# Side-chain replacements in a minibinder against a bacterial EndoU nuclease domain

The target is a bacterial EndoU nuclease domain-containing protein from Pseudomonadaceae.

Target sequence: MASLFSPGRGAGSKPSESGAKTTGKDYVDILSPDAKQHILYGDKPGSGGHMWPGQPGKTVFPQSWSADKIVHEVGDIATSPSTKWYAQTGTGGIYTGKGDPAKWVAYEVRDGVRMRVVYQPATGKVITAFPDNAPIPPYKPIK

Starting minibinder sequence: SKIEKMEFAQADLLVDFEEKLRKGSLPKDKKEAEKLKDEFLKKFKKELKKAGFSKKAIDSFISMFKEDLEVAVDNRIIYLKRLQQ

All structures and binding effects described here are predicted by computation, and none is measured.

## Design 1: E18D

Variant E18D, scored against the target, shows a large loss in predicted affinity. In the starting binder, E18 on helix 1 forms a salt bridge with target R116 and a hydrogen bond with target Y139. With aspartate here, the binder cannot be placed reliably on the target. Aspartate keeps the charge but is one methylene shorter, which suggests that the carboxylate needs the full reach of glutamate. The starting sequence remains the running best.

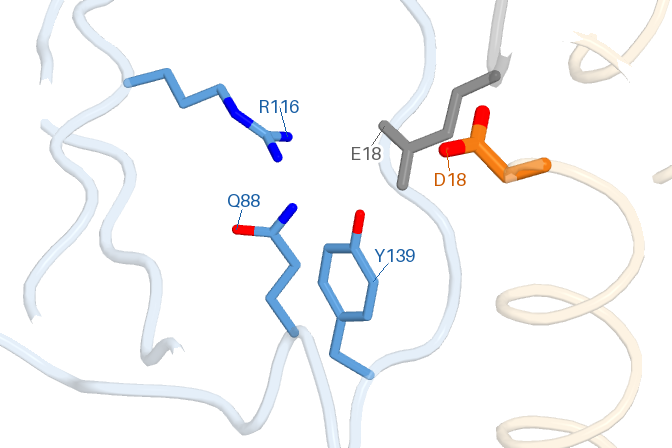
E18D with target Q88, R116 and Y139, showing the old side chain in gray, the new one in orange and target residues in blue. Dashes in these pictures mark polar contacts in a single prediction; the text counts only contacts that most of the models share.

## Design 2: D16H and E18K

For the D16H/E18K variant, binding to the target is predicted to be far worse, and the model settles on no dependable arrangement. Binder D16, also on helix 1, has no consistent target contact to lose. E18K, however, puts a positive charge where glutamate pairs with target R116. Repulsion is a plausible cause, although the two replacements cannot be judged separately. Neither is kept.

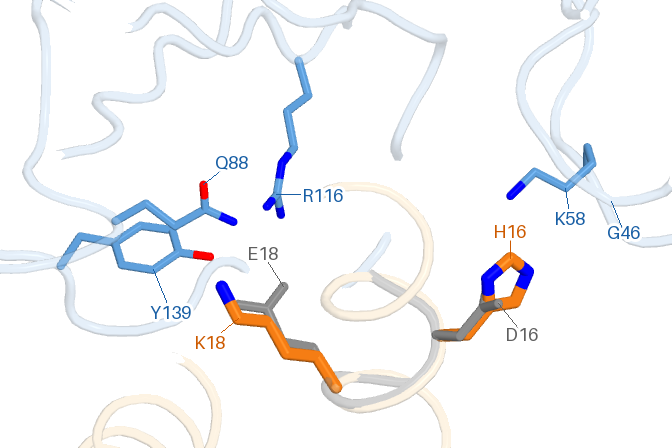
D16H and E18K, laid onto the earlier design's pose, with target G46, K58, Q88, R116 and Y139.

## Design 3: E4Y

The E4Y variant is expected to lose affinity for the target. Binder E4, near the start of helix 1, hydrogen bonds to target S32 but lies close to the like charge of target D34. Tyrosine removes that charge, gives up the hydrogen bond and only grazes target Q120 and T123. The polar contact appears to be worth more than any relief from repulsion, and E4 stays.

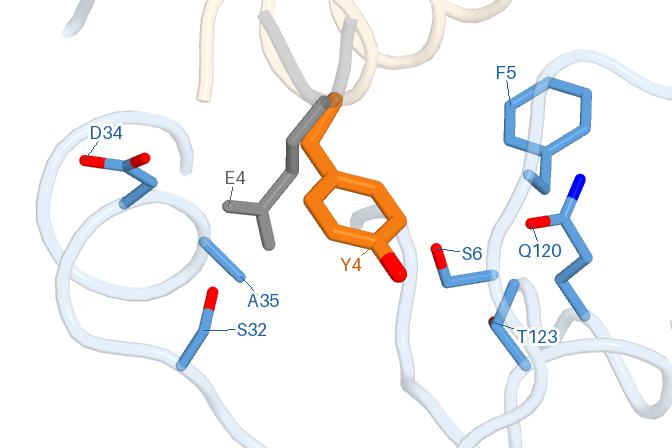
E4Y with nearby target residues, including S32, D34, Q120 and T123.

## Design 4: Q10N

For Q10N, the computed verdict is a large loss. Binder Q10 on helix 1 has only marginal contact with target K103, yet shortening it by one methylene leaves the complex without a credible binding mode. The contacts do not explain so large an effect. The running best keeps Q10.

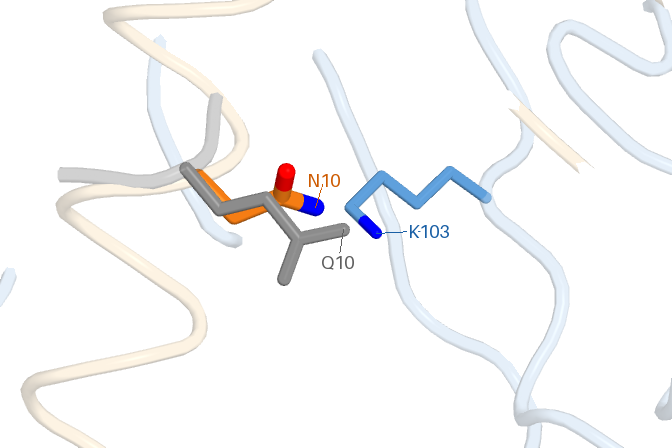
Q10N, superimposed on the earlier design's pose, with target K103.

## Design 5: I3D

Variant I3D, modelled against the target, shows a steep fall in affinity. Binder I3 on helix 1 rests against target F5, whereas the aspartate variant has no well-defined position on the target. A small, charged side chain is probably ill suited to the surroundings of that nonpolar ring. The replacement is discarded.

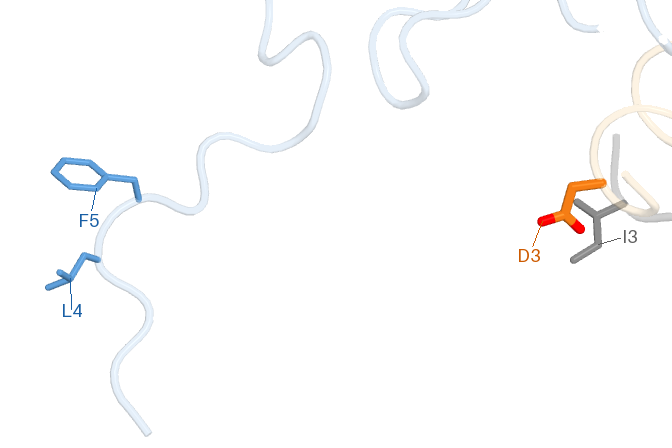
I3D with target L4 and F5.

## Design 6: S63D and D68E

For the S63D/D68E variant, the interface is predicted to bind better. Both positions lie on binder helix 3. S63 only brushes target D100, and D63 has no persistent target contact. E68, like the aspartate before it, lies against target T89 and forms a salt bridge with target K103. Elsewhere, binder D12 gains a hydrogen bond to target H38.

Glutamate may reach the same partners more comfortably, and it generally suits a helix better than aspartate. Neither replacement is tested alone, however, so the gain belongs to the pair. Both enter the running best.

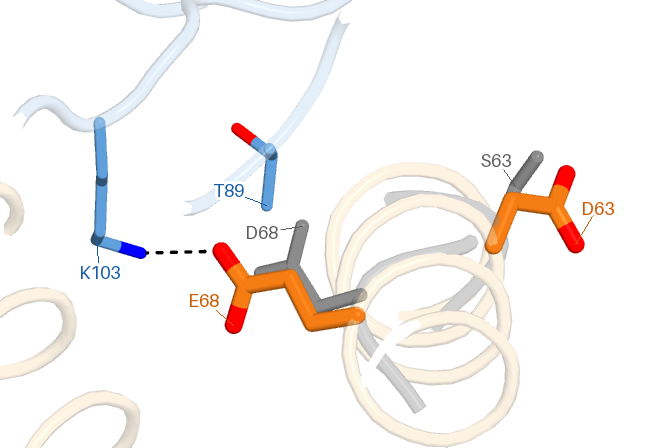
S63D and D68E with target T89 and K103.

## Design 7: E67S

The E67S variant is expected to lose much of the affinity of the running best. Binder E67 on helix 3 sits against target T96 and hydrogen bonds to it, despite the nearby negative charge of target D100. With serine, the placement of the binder becomes uncertain. Serine can form hydrogen bonds but may be too short to make this one. E67 is retained.

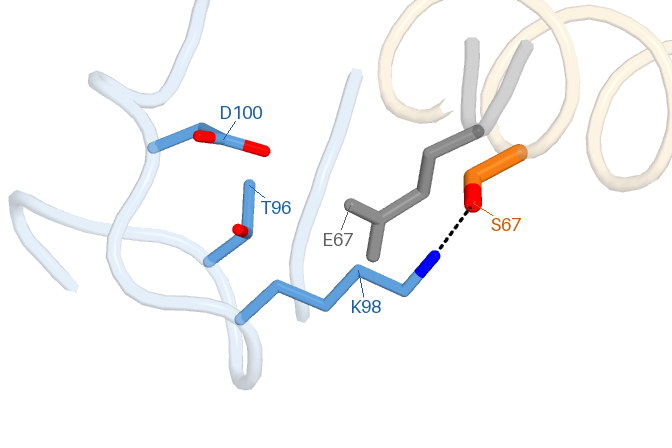
E67S with target T96, K98 and D100.

## Design 8: E18Q

The predicted verdict on E18Q is a large loss. In the running best, binder E18 still forms its salt bridge with target R116, while the glutamine variant yields no reliable complex. Glutamine has nearly the same size and shape but no charge. Taken with E18D, this suggests that the position needs length and negative charge together. The replacement is dropped.

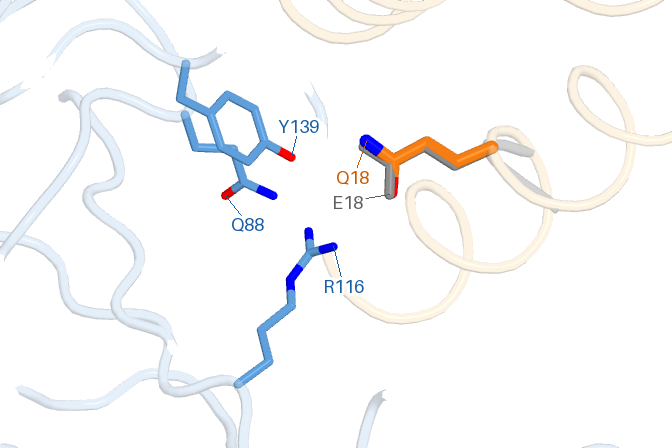
E18Q, laid onto the earlier design's pose, with target Q88, R116 and Y139.

## Design 9: E67L

Variant E67L, scored against the target, shows a sharp drop in predicted affinity. Leucine cannot reproduce the side-chain hydrogen bond from binder E67 to target T96, and no convincing bound arrangement emerges. Both serine and leucine remove the like charge near target D100 and both fare far worse, so the reach and polarity of glutamate seem to outweigh that repulsion. The running best is unchanged.

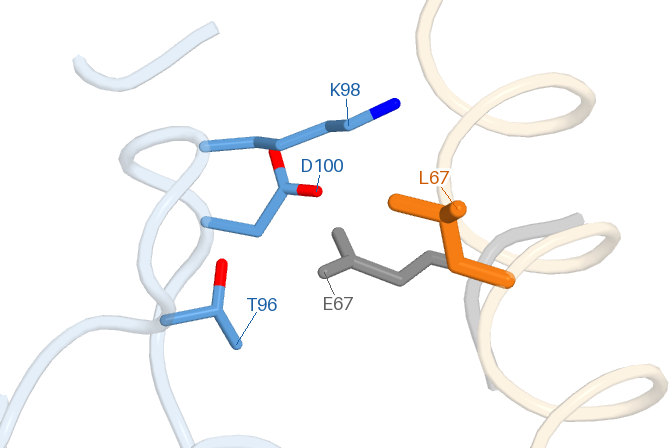
E67L with target T96, K98 and D100.

## Design 10: F8P and F61W

For the F8P/F61W variant, the modelled interface binds far worse. Binder F8 on helix 1 nestles against target D34, A35, H38 and I127, and binder F61 on helix 3 contacts target L4 and F5. The variant cannot be positioned with confidence. Proline removes a broad aromatic surface and tends to disrupt helices, while tryptophan adds bulk that may not fit. Either could be responsible, and neither is carried forward.

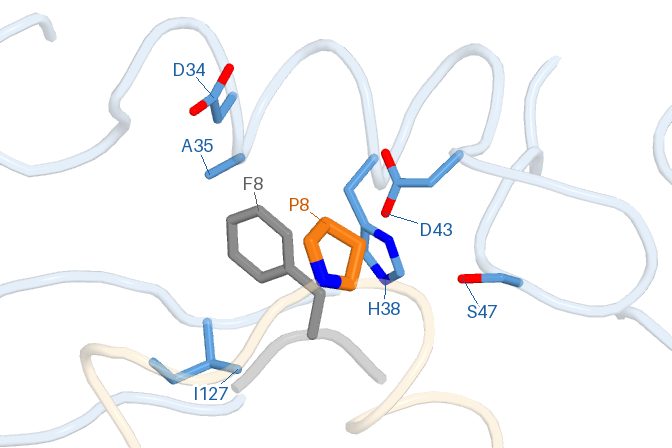
F8P, superimposed on the earlier design's pose, with target D34, A35, H38, D43, S47 and I127.

## Design 11: E18W

The E18W variant is expected to have far lower affinity for the target. A large, uncharged ring replaces the binder carboxylate that pairs with target R116, and the binding mode is left unresolved. As with aspartate, lysine and glutamine here, the simplest reading is that the side chain cannot supply a well-placed negative charge. E18 stays.

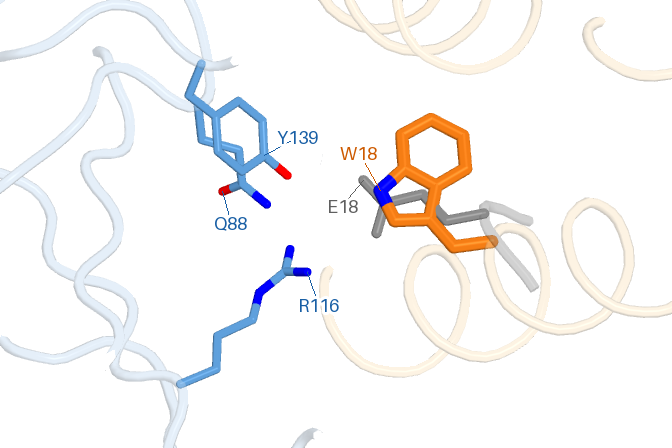
E18W, laid onto the earlier design's pose, with target Q88, R116 and Y139.

## Design 12: I3L

For I3L, the computed verdict is a gain. In the running best, binder I3 leans on target L4 and F5. Binder L3 makes no lasting target contact, and the hydrogen bond from binder D12 to target H38 also disappears, so the contacts do not account for the improvement. One possibility is that leucine, which stays nonpolar and favors helices more than isoleucine or aspartate does, steadies the start of helix 1. I3L joins S63D and D68E in the running best.

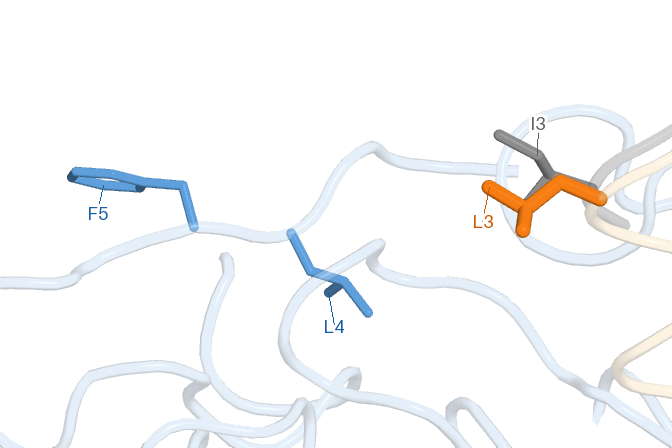
I3L with target L4 and F5.

## Design 13: N75M

Variant N75M, modelled against the target, gains affinity. Binder N75 on helix 3 contacts target P138, whereas methionine extends across target P137, P138 and Y139. Binder Y79 also recovers a contact with target P138 seen in the starting design. A flexible, nonpolar side chain plausibly matches the proline and tyrosine rings of this loop better than a short amide does. N75M is added to the running best.

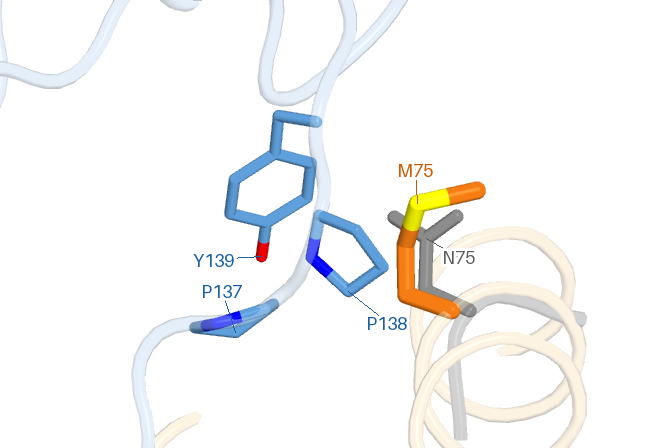
N75M with target P137, P138 and Y139.

## Design 14: F61Y

For the F61Y variant, the interface is predicted to bind about as well as before. In the current running best, binder F61 no longer has a consistent target contact, and tyrosine makes none either. Binder E7 loses its contact with target I127 at no evident cost. The added hydroxyl seems to be tolerated without finding a partner on the target, and the running best keeps F61.

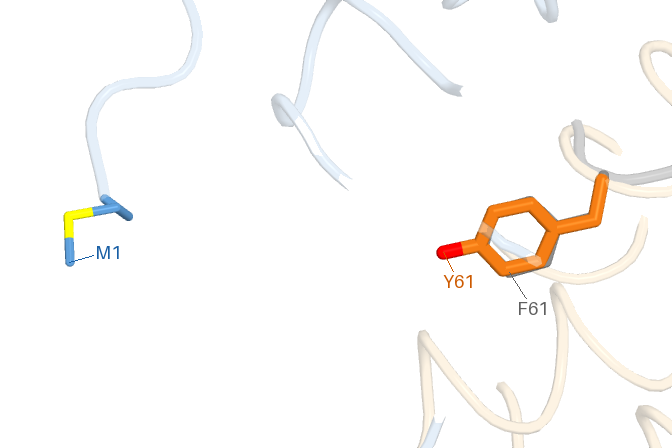
F61Y with target M1.

## Design 15: F8W and A11F

The F8W/A11F variant is expected to lose a great deal of affinity. Binder F8 fits against target D34, A35, H38 and I127, while binder A11, about a turn further along helix 1, lightly touches target I127 and T128. With both enlarged, no trustworthy complex is obtained. Crowding on this face of the helix is a likely cause, though it cannot be assigned to either replacement. Both are discarded.

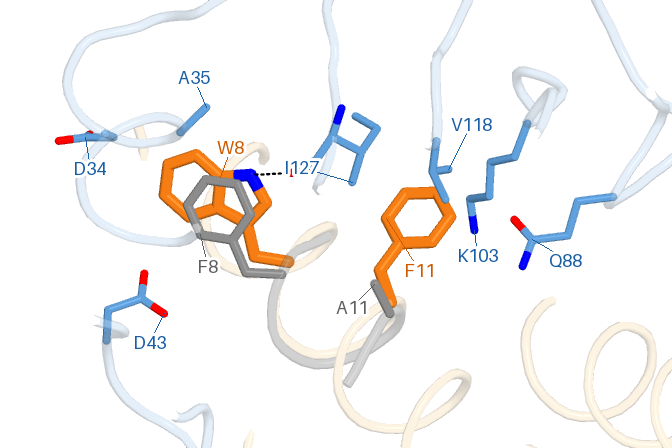
F8W and A11F with target D34, A35, D43, Q88, K103, V118 and I127.

## Design 16: F8G

The predicted verdict on F8G is a large loss. Glycine removes the binder ring that meets target D34, A35, H38 and I127, and the binder's position becomes ill defined. This replacement isolates position 8, although the loss may reflect both the missing packing and the tendency of glycine to loosen a helix. F8 is retained.

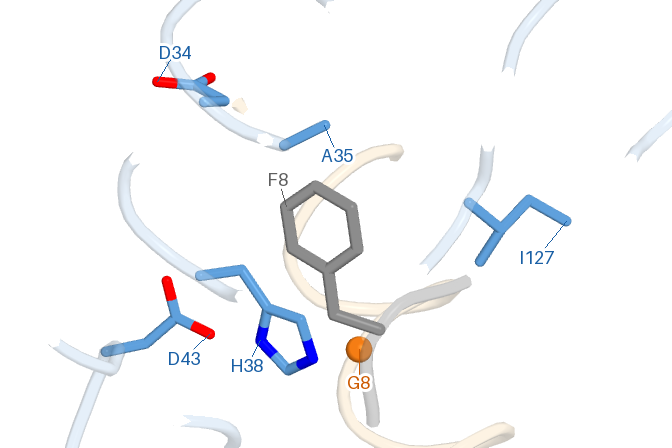
F8G with target D34, A35, H38, D43 and I127.

## The final design and what the predictions favor

The best design overall is design 13, which carries I3L, S63D, D68E and N75M. It is predicted to bind far better than the starting sequence, and its interface is modelled with confidence.

Final sequence: SKLEKMEFAQADLLVDFEEKLRKGSLPKDKKEAEKLKDEFLKKFKKELKKAGFSKKAIDSFIDMFKEELEVAVDMRIIYLKRLQQ

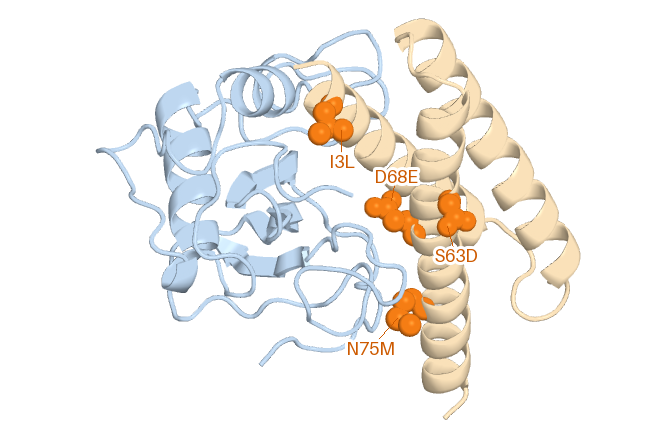
The whole final complex, with the target in pale blue, the binder in pale orange and the side chains that differ from the start as orange spheres.

On binder helix 1, the predictions favor glutamate at position 18, facing target R116 and Y139, and phenylalanine at position 8, against target D34, A35, H38 and I127. Polar contacts accompany them: binder E4 with target S32, binder E7 with target K103 and Q120, and binder D12 with target S47 and K58. Of these three, only position 4 is varied, and there glutamate is preferred to tyrosine. Leucine is favored at binder position 3 and glutamine at position 10, for reasons the contacts leave open.

On binder helix 3, the predictions favor glutamate at position 67 beside target T96, and methionine at position 75 across target P137, P138 and Y139. Binder E68 pairs with target K103, though its advantage is seen only together with S63D. Binder position 61 accepts phenylalanine or tyrosine.

The predictions argue against shortening, neutralizing or reversing the charge of binder E18, and against serine or leucine at position 67, aspartate at position 3 and asparagine at position 10. They also disfavor removing the ring at position 8 or enlarging positions 8 and 11 together. A nearby like charge is not sufficient reason to replace a residue, since every replacement tried at binder E4 and E67 removes such a charge and still lowers predicted affinity.